Researcher: The target is a rhodanese-like domain-containing protein from Rozella allomycis.

Target sequence: MQYVTASDLANLIRKESGNPTKTYEIIDMRDDDYVDGKIVDSINIPSEEFTEEVATRLCEKLKNKSLVIFHCHLSQVKHELGFYKVRGPSAAKLYENIIKDEGRDIFMQKIAVLEGGFSKWRNLFEHDADLYQNI

Starting minibinder: QPYVSLEELERRFAQMPNSELLRRSLEIYREYRRRAGETSPGGRRLRAYLLAVFRLAFRMWRRRRVAAYLA

Predicted starting complex, target first:
Amino acid sequence: MQYVTASDLANLIRKESGNPTKTYEIIDMRDDDYVDGKIVDSINIPSEEFTEEVATRLCEKLKNKSLVIFHCHLSQVKHELGFYKVRGPSAAKLYENIIKDEGRDIFMQKIAVLEGGFSKWRNLFEHDADLYQNI
Amino acid sequence: QPYVSLEELERRFAQMPNSELLRRSLEIYREYRRRAGETSPGGRRLRAYLLAVFRLAFRMWRRRRVAAYLA
């Protein structure tokens, strides 16, 4: 498991914009805090719904992607609701463990966490329709 | 009776199309946010109810979307 910066992810999104098939997928782990906006083309799977069964199905669905990026609201620092900083990394770890348990080579697909979470993304890009959209 | 129970709301939300459920849940959230400065006991109770209704509706919408994505 590795980290990607908001700048690097933004560059990737712009580079593949308009392509019918993307090499990456962005998984948003937010729960009740999934209300303001989202990273363009991201898929919300709330952390409270991210069971081993759901994660196994996700691993199969995304098996041909080169990069899978997990995030939540804050990737590093807990605020008043607790667990914000661990939802993204925890999901990435569960996903990685399932790949290992299935005997797949974990180096064939990169598994990453977005540094700074959605909070940093919104700070940088909330006015850029190429990178940010309403829910 | 001033408030519809969450059990009854769950039944009503279960019958809504996905787009209506999302739109309705976000309208409830905006109403909750508009009342942010209320300090009266009645105002705090209404805000708590609106938040609970939002969480119910929005969670139901998210579960449908997750299921559709993974199907």
């Amino acid at each position: 498991m590795q980290y990607v910066t908001a700048s690097d992810l933004a560059n990737l999104i712009r580079k593949e914009s308009g392509n019918p098939t993307k090499t990456y997928e962005i998984i948003d782990m937010r729960d009740d805090d999934y209300v303001d906006g989202k990273i363009v083309d991201s898929i919300n799977i709330p952390s409270e719904e991210f069971t081993e069964e759901v994660a196994t199905r996700l691993c199969e669905k995304l098996k041909n992607k080169s990069l899978v990026i997990f995030h939540c609201h804050l990737s590093q620092v807990k605020h008043e609701l607790g667990f914000y900083k661990v939802r993204g990394p925890s999901a990435a770890k569960l996903y990685e463990n399932i790949i290992k348990d299935e005997g797949r080579d974990i180096f064939m697909q990169k598994i990453a966490v977005l540094e700074g979470g959605f909070s940093k993304w919104r700070n940088l890009f909330e006015h850029d329709a190429d990178l940010y959209q309403n829910i | 009776q001033p408030y519809v129970s969450l059990e009854e709301l769950e039944r009503r939300f279960a019958q809504m199309p996905n787009s209506e459920l999302l739109r309705r849940s976000l309208e409830i959230y905006r109403e909750y946010r508009r009342r942010a400065g209320e300090t009266s006991p009645g105002g705090r109770r209404l805000r708590a109810y609106l938040l609970a209704v939002f969480r119910l509706a929005f969670r139901m919408w998210r579960r449908r979307r997750v299921a559709a994505y993974l199907a």

Modeller: All structures and binding changes here are computed by a model, not measured.

Researcher: What do Phe58His and Trp61Tyr do to the binder?

Modeller: Together they are predicted to improve binding greatly. Both original rings, on helix 3, lie against target Tyr34, with Phe58 also touching target Val35. His58 stays against Tyr34 and hydrogen-bonds to its backbone, which phenylalanine's side chain cannot do. Tyr61 makes no lasting contact, while binder Leu26 now meets Val35. The hydrogen bond may explain the gain, but neither mutation is tested alone. This mutant becomes the template, the design that further mutations build on.

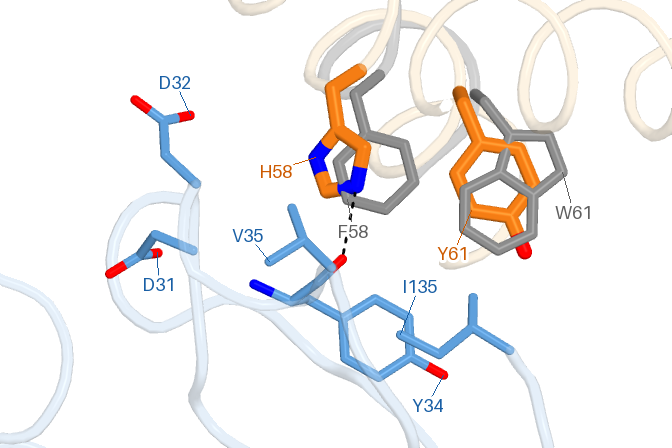
Phe58His and Trp61Tyr, with old side chains gray, new ones orange, and target residues, including Tyr34 and Val35, blue. Each close-up shows one of several predicted models, with close polar atoms joined by dashes; the text follows the consensus of the predictions, so the two can differ.

Researcher: How about Leu26Val with Tyr69Gly?

Modeller: The modelled interaction gets much weaker, and the mutant cannot be placed reliably on the target. In the template, Leu26 on helix 2 touches target Val35, while Tyr69, near the end of helix 3, rests on target Ile43, Ile45 and Lys61. Glycine removes that ring and tends to loosen helices, though the shorter valine may also contribute.

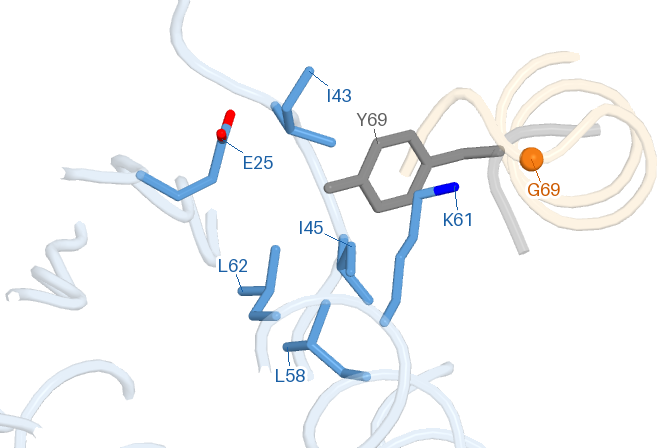
Tyr69Gly overlaid on the template's pose, near target Ile43, Ile45 and Lys61.

Researcher: And Pro2Arg with Val66Ala?

Modeller: The predicted effect is positive, so both join the template. Binder position 2, in a loop, has no lasting target contact either way. On helix 3, Ala66 touches target Ile45 as valine does, and binder Leu70 now reaches Ile45 too. The small, helix-friendly alanine may let the helix settle closer, although its effect cannot be separated from the arginine's.

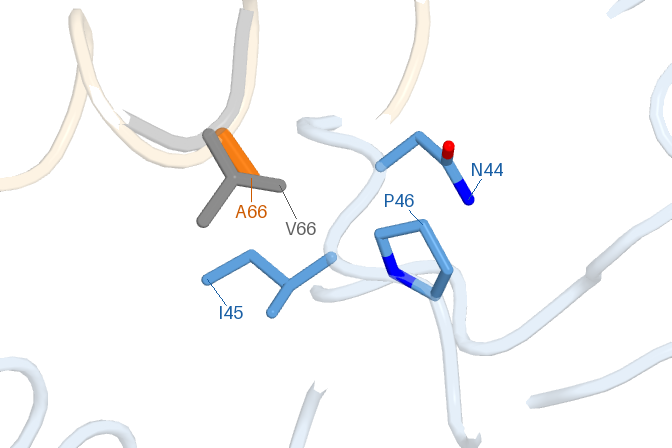
Val66Ala beside target Asn44, Ile45 and Pro46.

Researcher: What happens with Arg62Gln?

Modeller: It is predicted to stabilize the complex. Arg62, on helix 3, forms salt bridges with target Asp32 and Glu48 and a hydrogen bond to the backbone of target Asp31. Glutamine gives up the bridges, keeps that bond, and adds hydrogen bonds to the target's Arg30 backbone and Asn44. Its amide, both donor and acceptor, seems well suited to this polar site. Binder Arg59 now pairs with Asp32, perhaps compensating, while binder His58 and Tyr69 lose some packing. Gln62 is carried forward.

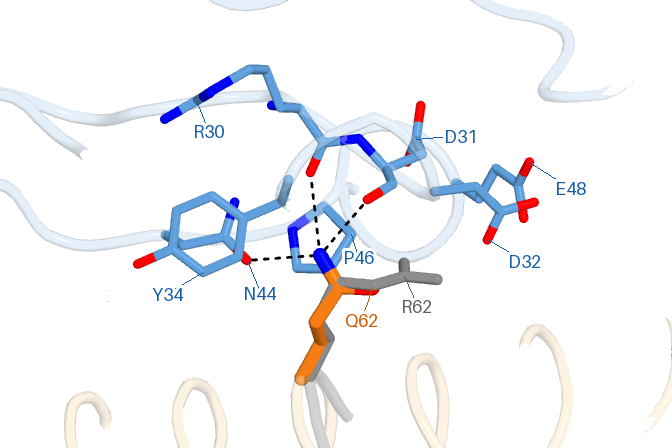
Arg62Gln among target Arg30, Asp31, Asp32, Asn44 and Glu48.

Researcher: What about Arg55Phe?

Modeller: That mutant is a poorer predicted binder. Arg55, on helix 3, lies against target Asp32 and forms a salt bridge with it. Phenylalanine still touches Asp32 but cannot pair with its charge, and binder Arg59 loses its bridge there too. This acidic spot appears to favor a positive partner, and the template keeps Arg55.

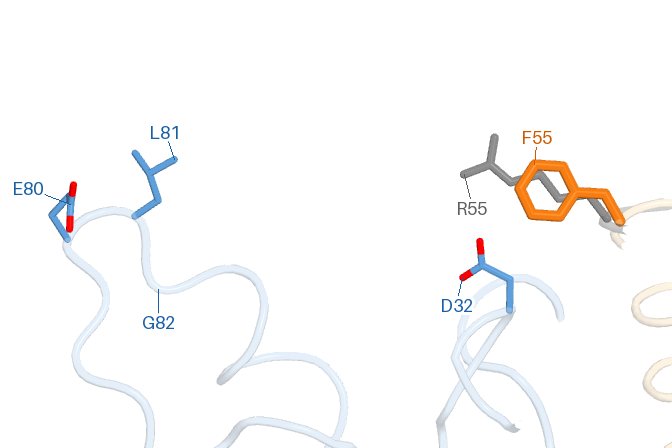
Arg55Phe near target Asp32, Glu80 and Leu81.

Researcher: What does Ala14Gln do?

Modeller: Predicted binding is essentially unchanged. Neither residue at this helix 1 position holds a contact with the target, so the added amide apparently has no partner there. Ala14 stays.

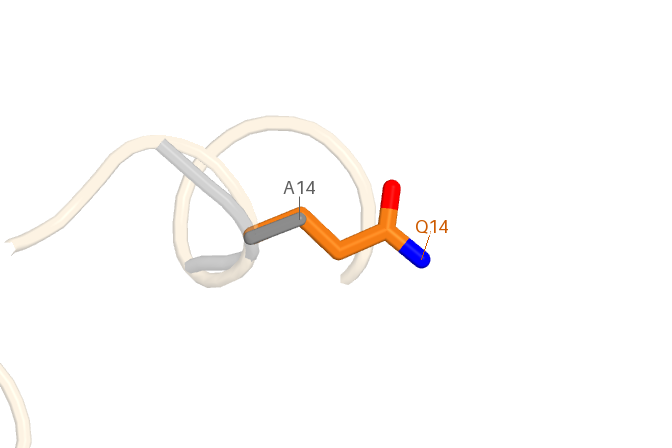
Ala14Gln, with no target residue close enough to show.

Researcher: And Ala57Pro?

Modeller: The predicted effect is neutral. Neither residue engages the target, though neighboring His58 gains packing against target Asp32 and Tyr34. Proline usually strains a helix, and the contacts do not explain why helix 3 tolerates it here. It is not adopted.

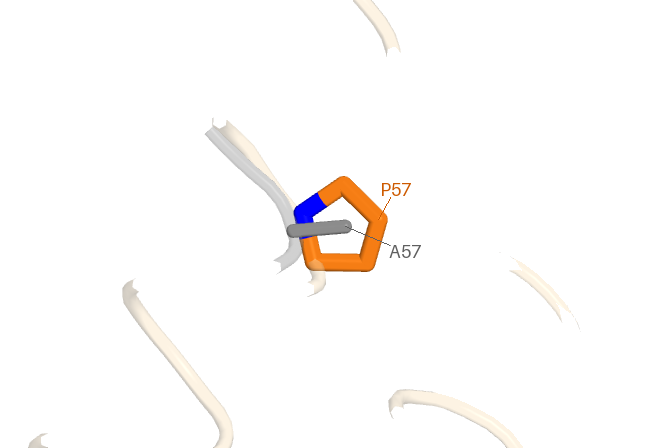
Ala57Pro, with no target residue nearby.

Researcher: How does Pro41Glu fare?

Modeller: The modelled interaction stays about as strong. This position, early in helix 3, has no persistent target contact with either side chain, so the new charge is probably too distant to matter. The template keeps Pro41.

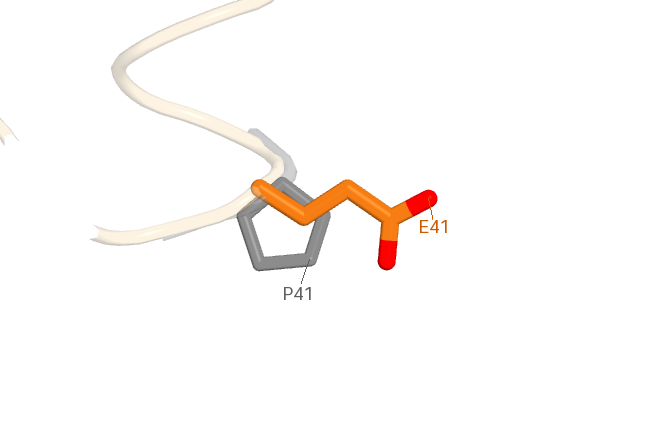
Pro41Glu, with no target residue within drawing range.

Researcher: What if Ala14Gln and Pro41Glu are combined?

Modeller: Predicted binding again holds level. Both positions remain out of the interface, as in the single mutants, and the template stands.

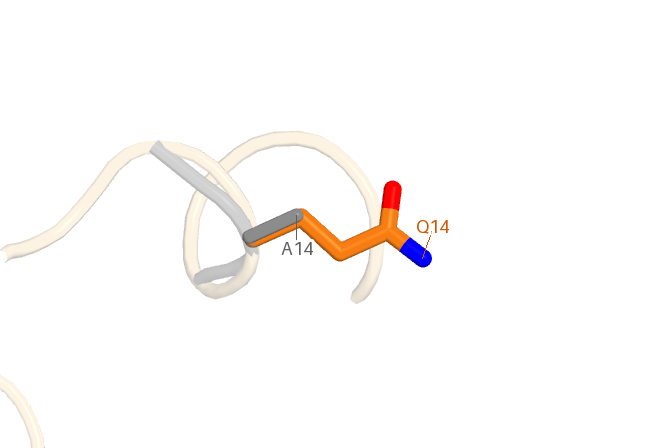
Ala14Gln in the double mutant, with no target residue nearby.

Researcher: What about Phe54Leu with Tyr69Leu?

Modeller: They are predicted to impair binding severely, leaving no dependable docked arrangement. On the template's helix 3, Phe54 covers target Asp32 and Val35, while Tyr69 lies on target Ile43 and Lys61, with a backbone hydrogen bond to the latter. Leucine is hydrophobic but lacks a broad, flat ring, so shape may matter at one or both sites.

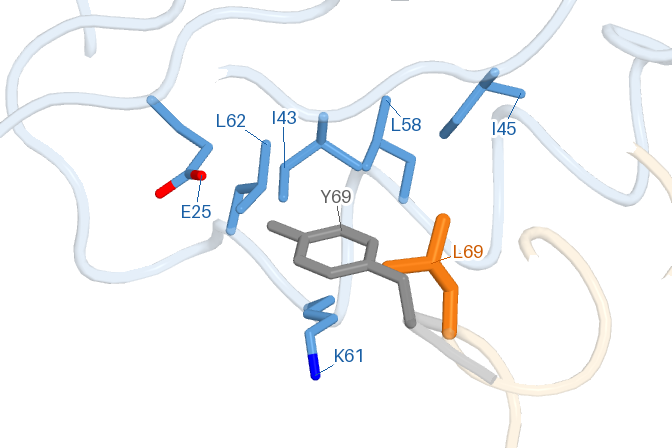
Tyr69Leu overlaid on the template's pose, near target Ile43, Leu58 and Lys61.

Researcher: And Leu26Met with Gln62Lys?

Modeller: The predicted effect is negative. Binder Leu26 touches target Val35 and Ile135, whereas methionine keeps only Val35. Lys62 gains a salt bridge with target Asp32 but loses glutamine's hydrogen bonds to target Arg30 and Asn44. Binder Arg63 also loses packing against target Glu49. Alongside Arg62Gln, this suggests that hydrogen bonding matters more than positive charge at 62, though methionine may share the blame. Neither is kept.

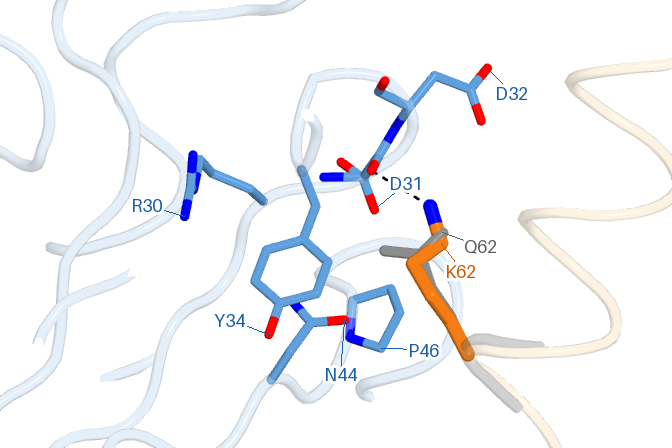
Gln62Lys among target Arg30, Asp31, Asp32 and Asn44.

Researcher: What comes of Tyr32Leu with Leu70Lys?

Modeller: The pair is predicted to destabilize the complex greatly, and the mutant's placement is uncertain. The template's Tyr32, on helix 2, has no lasting target contact, but its Leu70, at the tip of helix 3, nestles against target Ile45, Arg57 and Leu58. Lysine would bring a positive charge to a largely hydrophobic patch beside an arginine. That seems the likelier cause, although Tyr32Leu could disturb the binder's own fold.

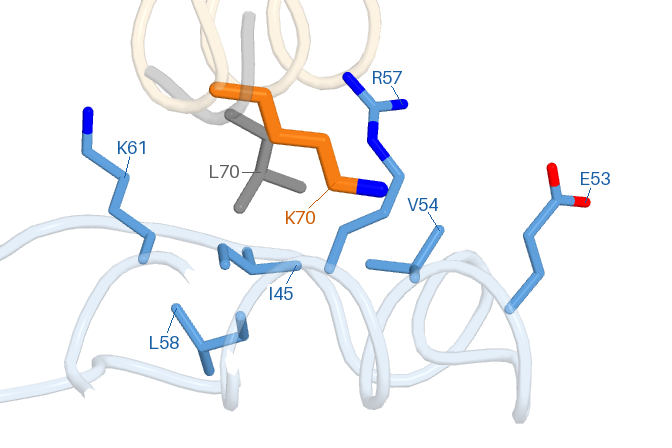
Leu70Lys overlaid on the template's pose, near target Ile45, Arg57 and Leu58.

Researcher: How about Phe54Asn with Tyr69Met?

Modeller: This is a far poorer predicted binder, with no trustworthy geometry from which to read new contacts. Small, polar asparagine replaces the ring on target Val35, and flexible methionine replaces the ring on target Ile43 and Lys61. Either loss could be responsible, since neither position is changed alone.

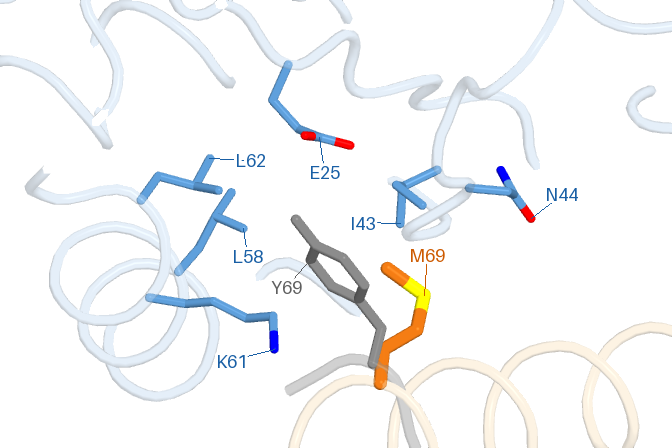
Tyr69Met overlaid on the template's pose, near target Ile43, Leu58 and Lys61.

Researcher: What does Leu22Val do?

Modeller: It makes no appreciable difference to predicted binding. Leu22, on helix 2, rests against target Ile135, which the shorter valine only grazes. That contact seems to contribute little. Leu22 stays.

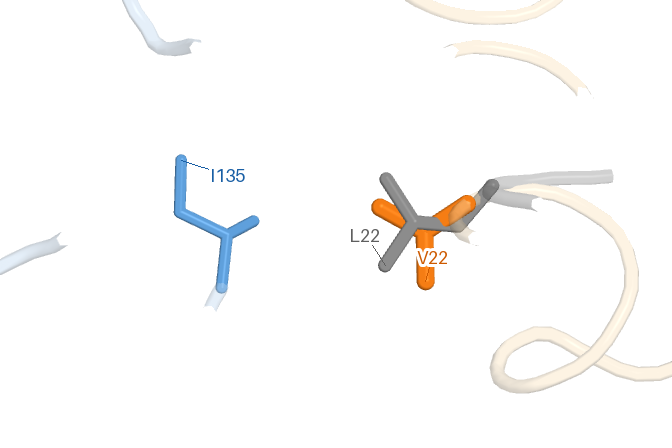
Leu22Val beside target Ile135.

Researcher: And Leu22Ile with Ala67Val?

Modeller: The complex is predicted to be about as stable as before. Isoleucine preserves the contact with target Ile135, and position 67 on helix 3 remains unengaged. Binder Arg63 and Leu70 lose packing against target Glu49 and Ile45, respectively, at no evident cost. The template is unchanged.

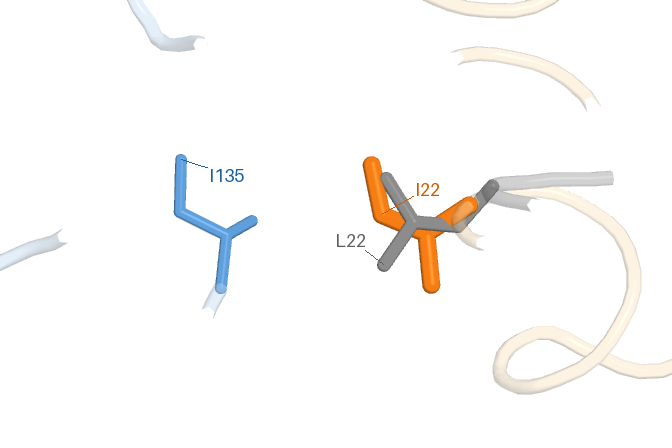
Leu22Ile beside target Ile135.

Researcher: What about Leu26Ala with His58Asn?

Modeller: The modelled interaction gets far weaker. Ala26 loses leucine's hold on target Val35 and Ile135. Asn58 merely brushes target Asp31, Asp32 and Tyr34, without histidine's hydrogen bond to the Tyr34 backbone. Binder Phe54 also leaves Asp32, and a new contact between binder Leu51 and target Leu81 apparently cannot compensate. Both replacements may be too short, but their separate effects are unknown.

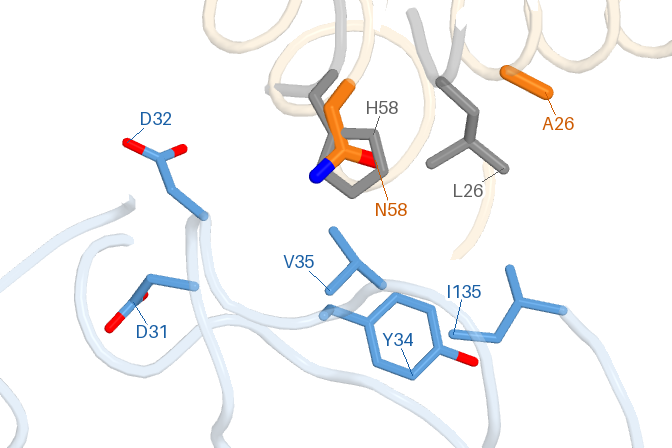
His58Asn and Leu26Ala near target Asp32, Tyr34, Val35 and Ile135.

Researcher: Which design comes out best overall?

Modeller: The template carrying Pro2Arg, Phe58His, Trp61Tyr, Arg62Gln and Val66Ala. It is a far better predicted binder than the starting design, with a confidently modelled interface.

Final sequence: QRYVSLEELERRFAQMPNSELLRRSLEIYREYRRRAGETSPGGRRLRAYLLAVFRLAHRMYQRRRAAAYLA

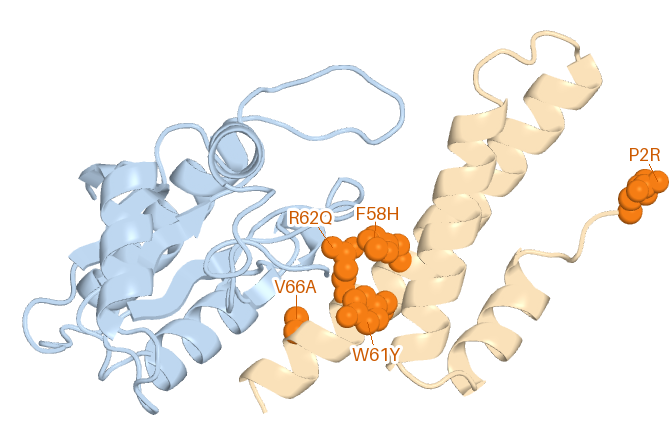
The final complex, with the target pale blue, the binder pale orange, and side chains that differ from the start as orange spheres.

Researcher: What does this target want from a binder?

Modeller: The predictions favor a polar center on helix 3, flanked by hydrophobic packing. In the center, they favor hydrogen-bonding side chains that reach the target's loop backbone: histidine at 58 for Tyr34, and glutamine at 62 for Arg30 and Asp31, with a further bond to target Asn44. Around these, binder arginines at 55, 59 and 63 pair with the target's acidic Asp32, Glu48 and Glu49.

On one flank, binder Leu26, Tyr29 and Phe54 cover target Val35. On the other, a small Ala66, aromatic Tyr69 and hydrophobic Leu70 fit the target surface formed by Ile43, Ile45, Arg57, Leu58 and Lys61. Binder positions 14, 22, 41, 57 and 67 tolerate the substitutions tried.

The predictions disfavor trading the charge at 55 for a ring, or placing a long, positive side chain at 62. On the less specific evidence of double mutants, they also argue against shortening 26 and 58, removing the rings at 54 and 69, or putting a positive charge at 70.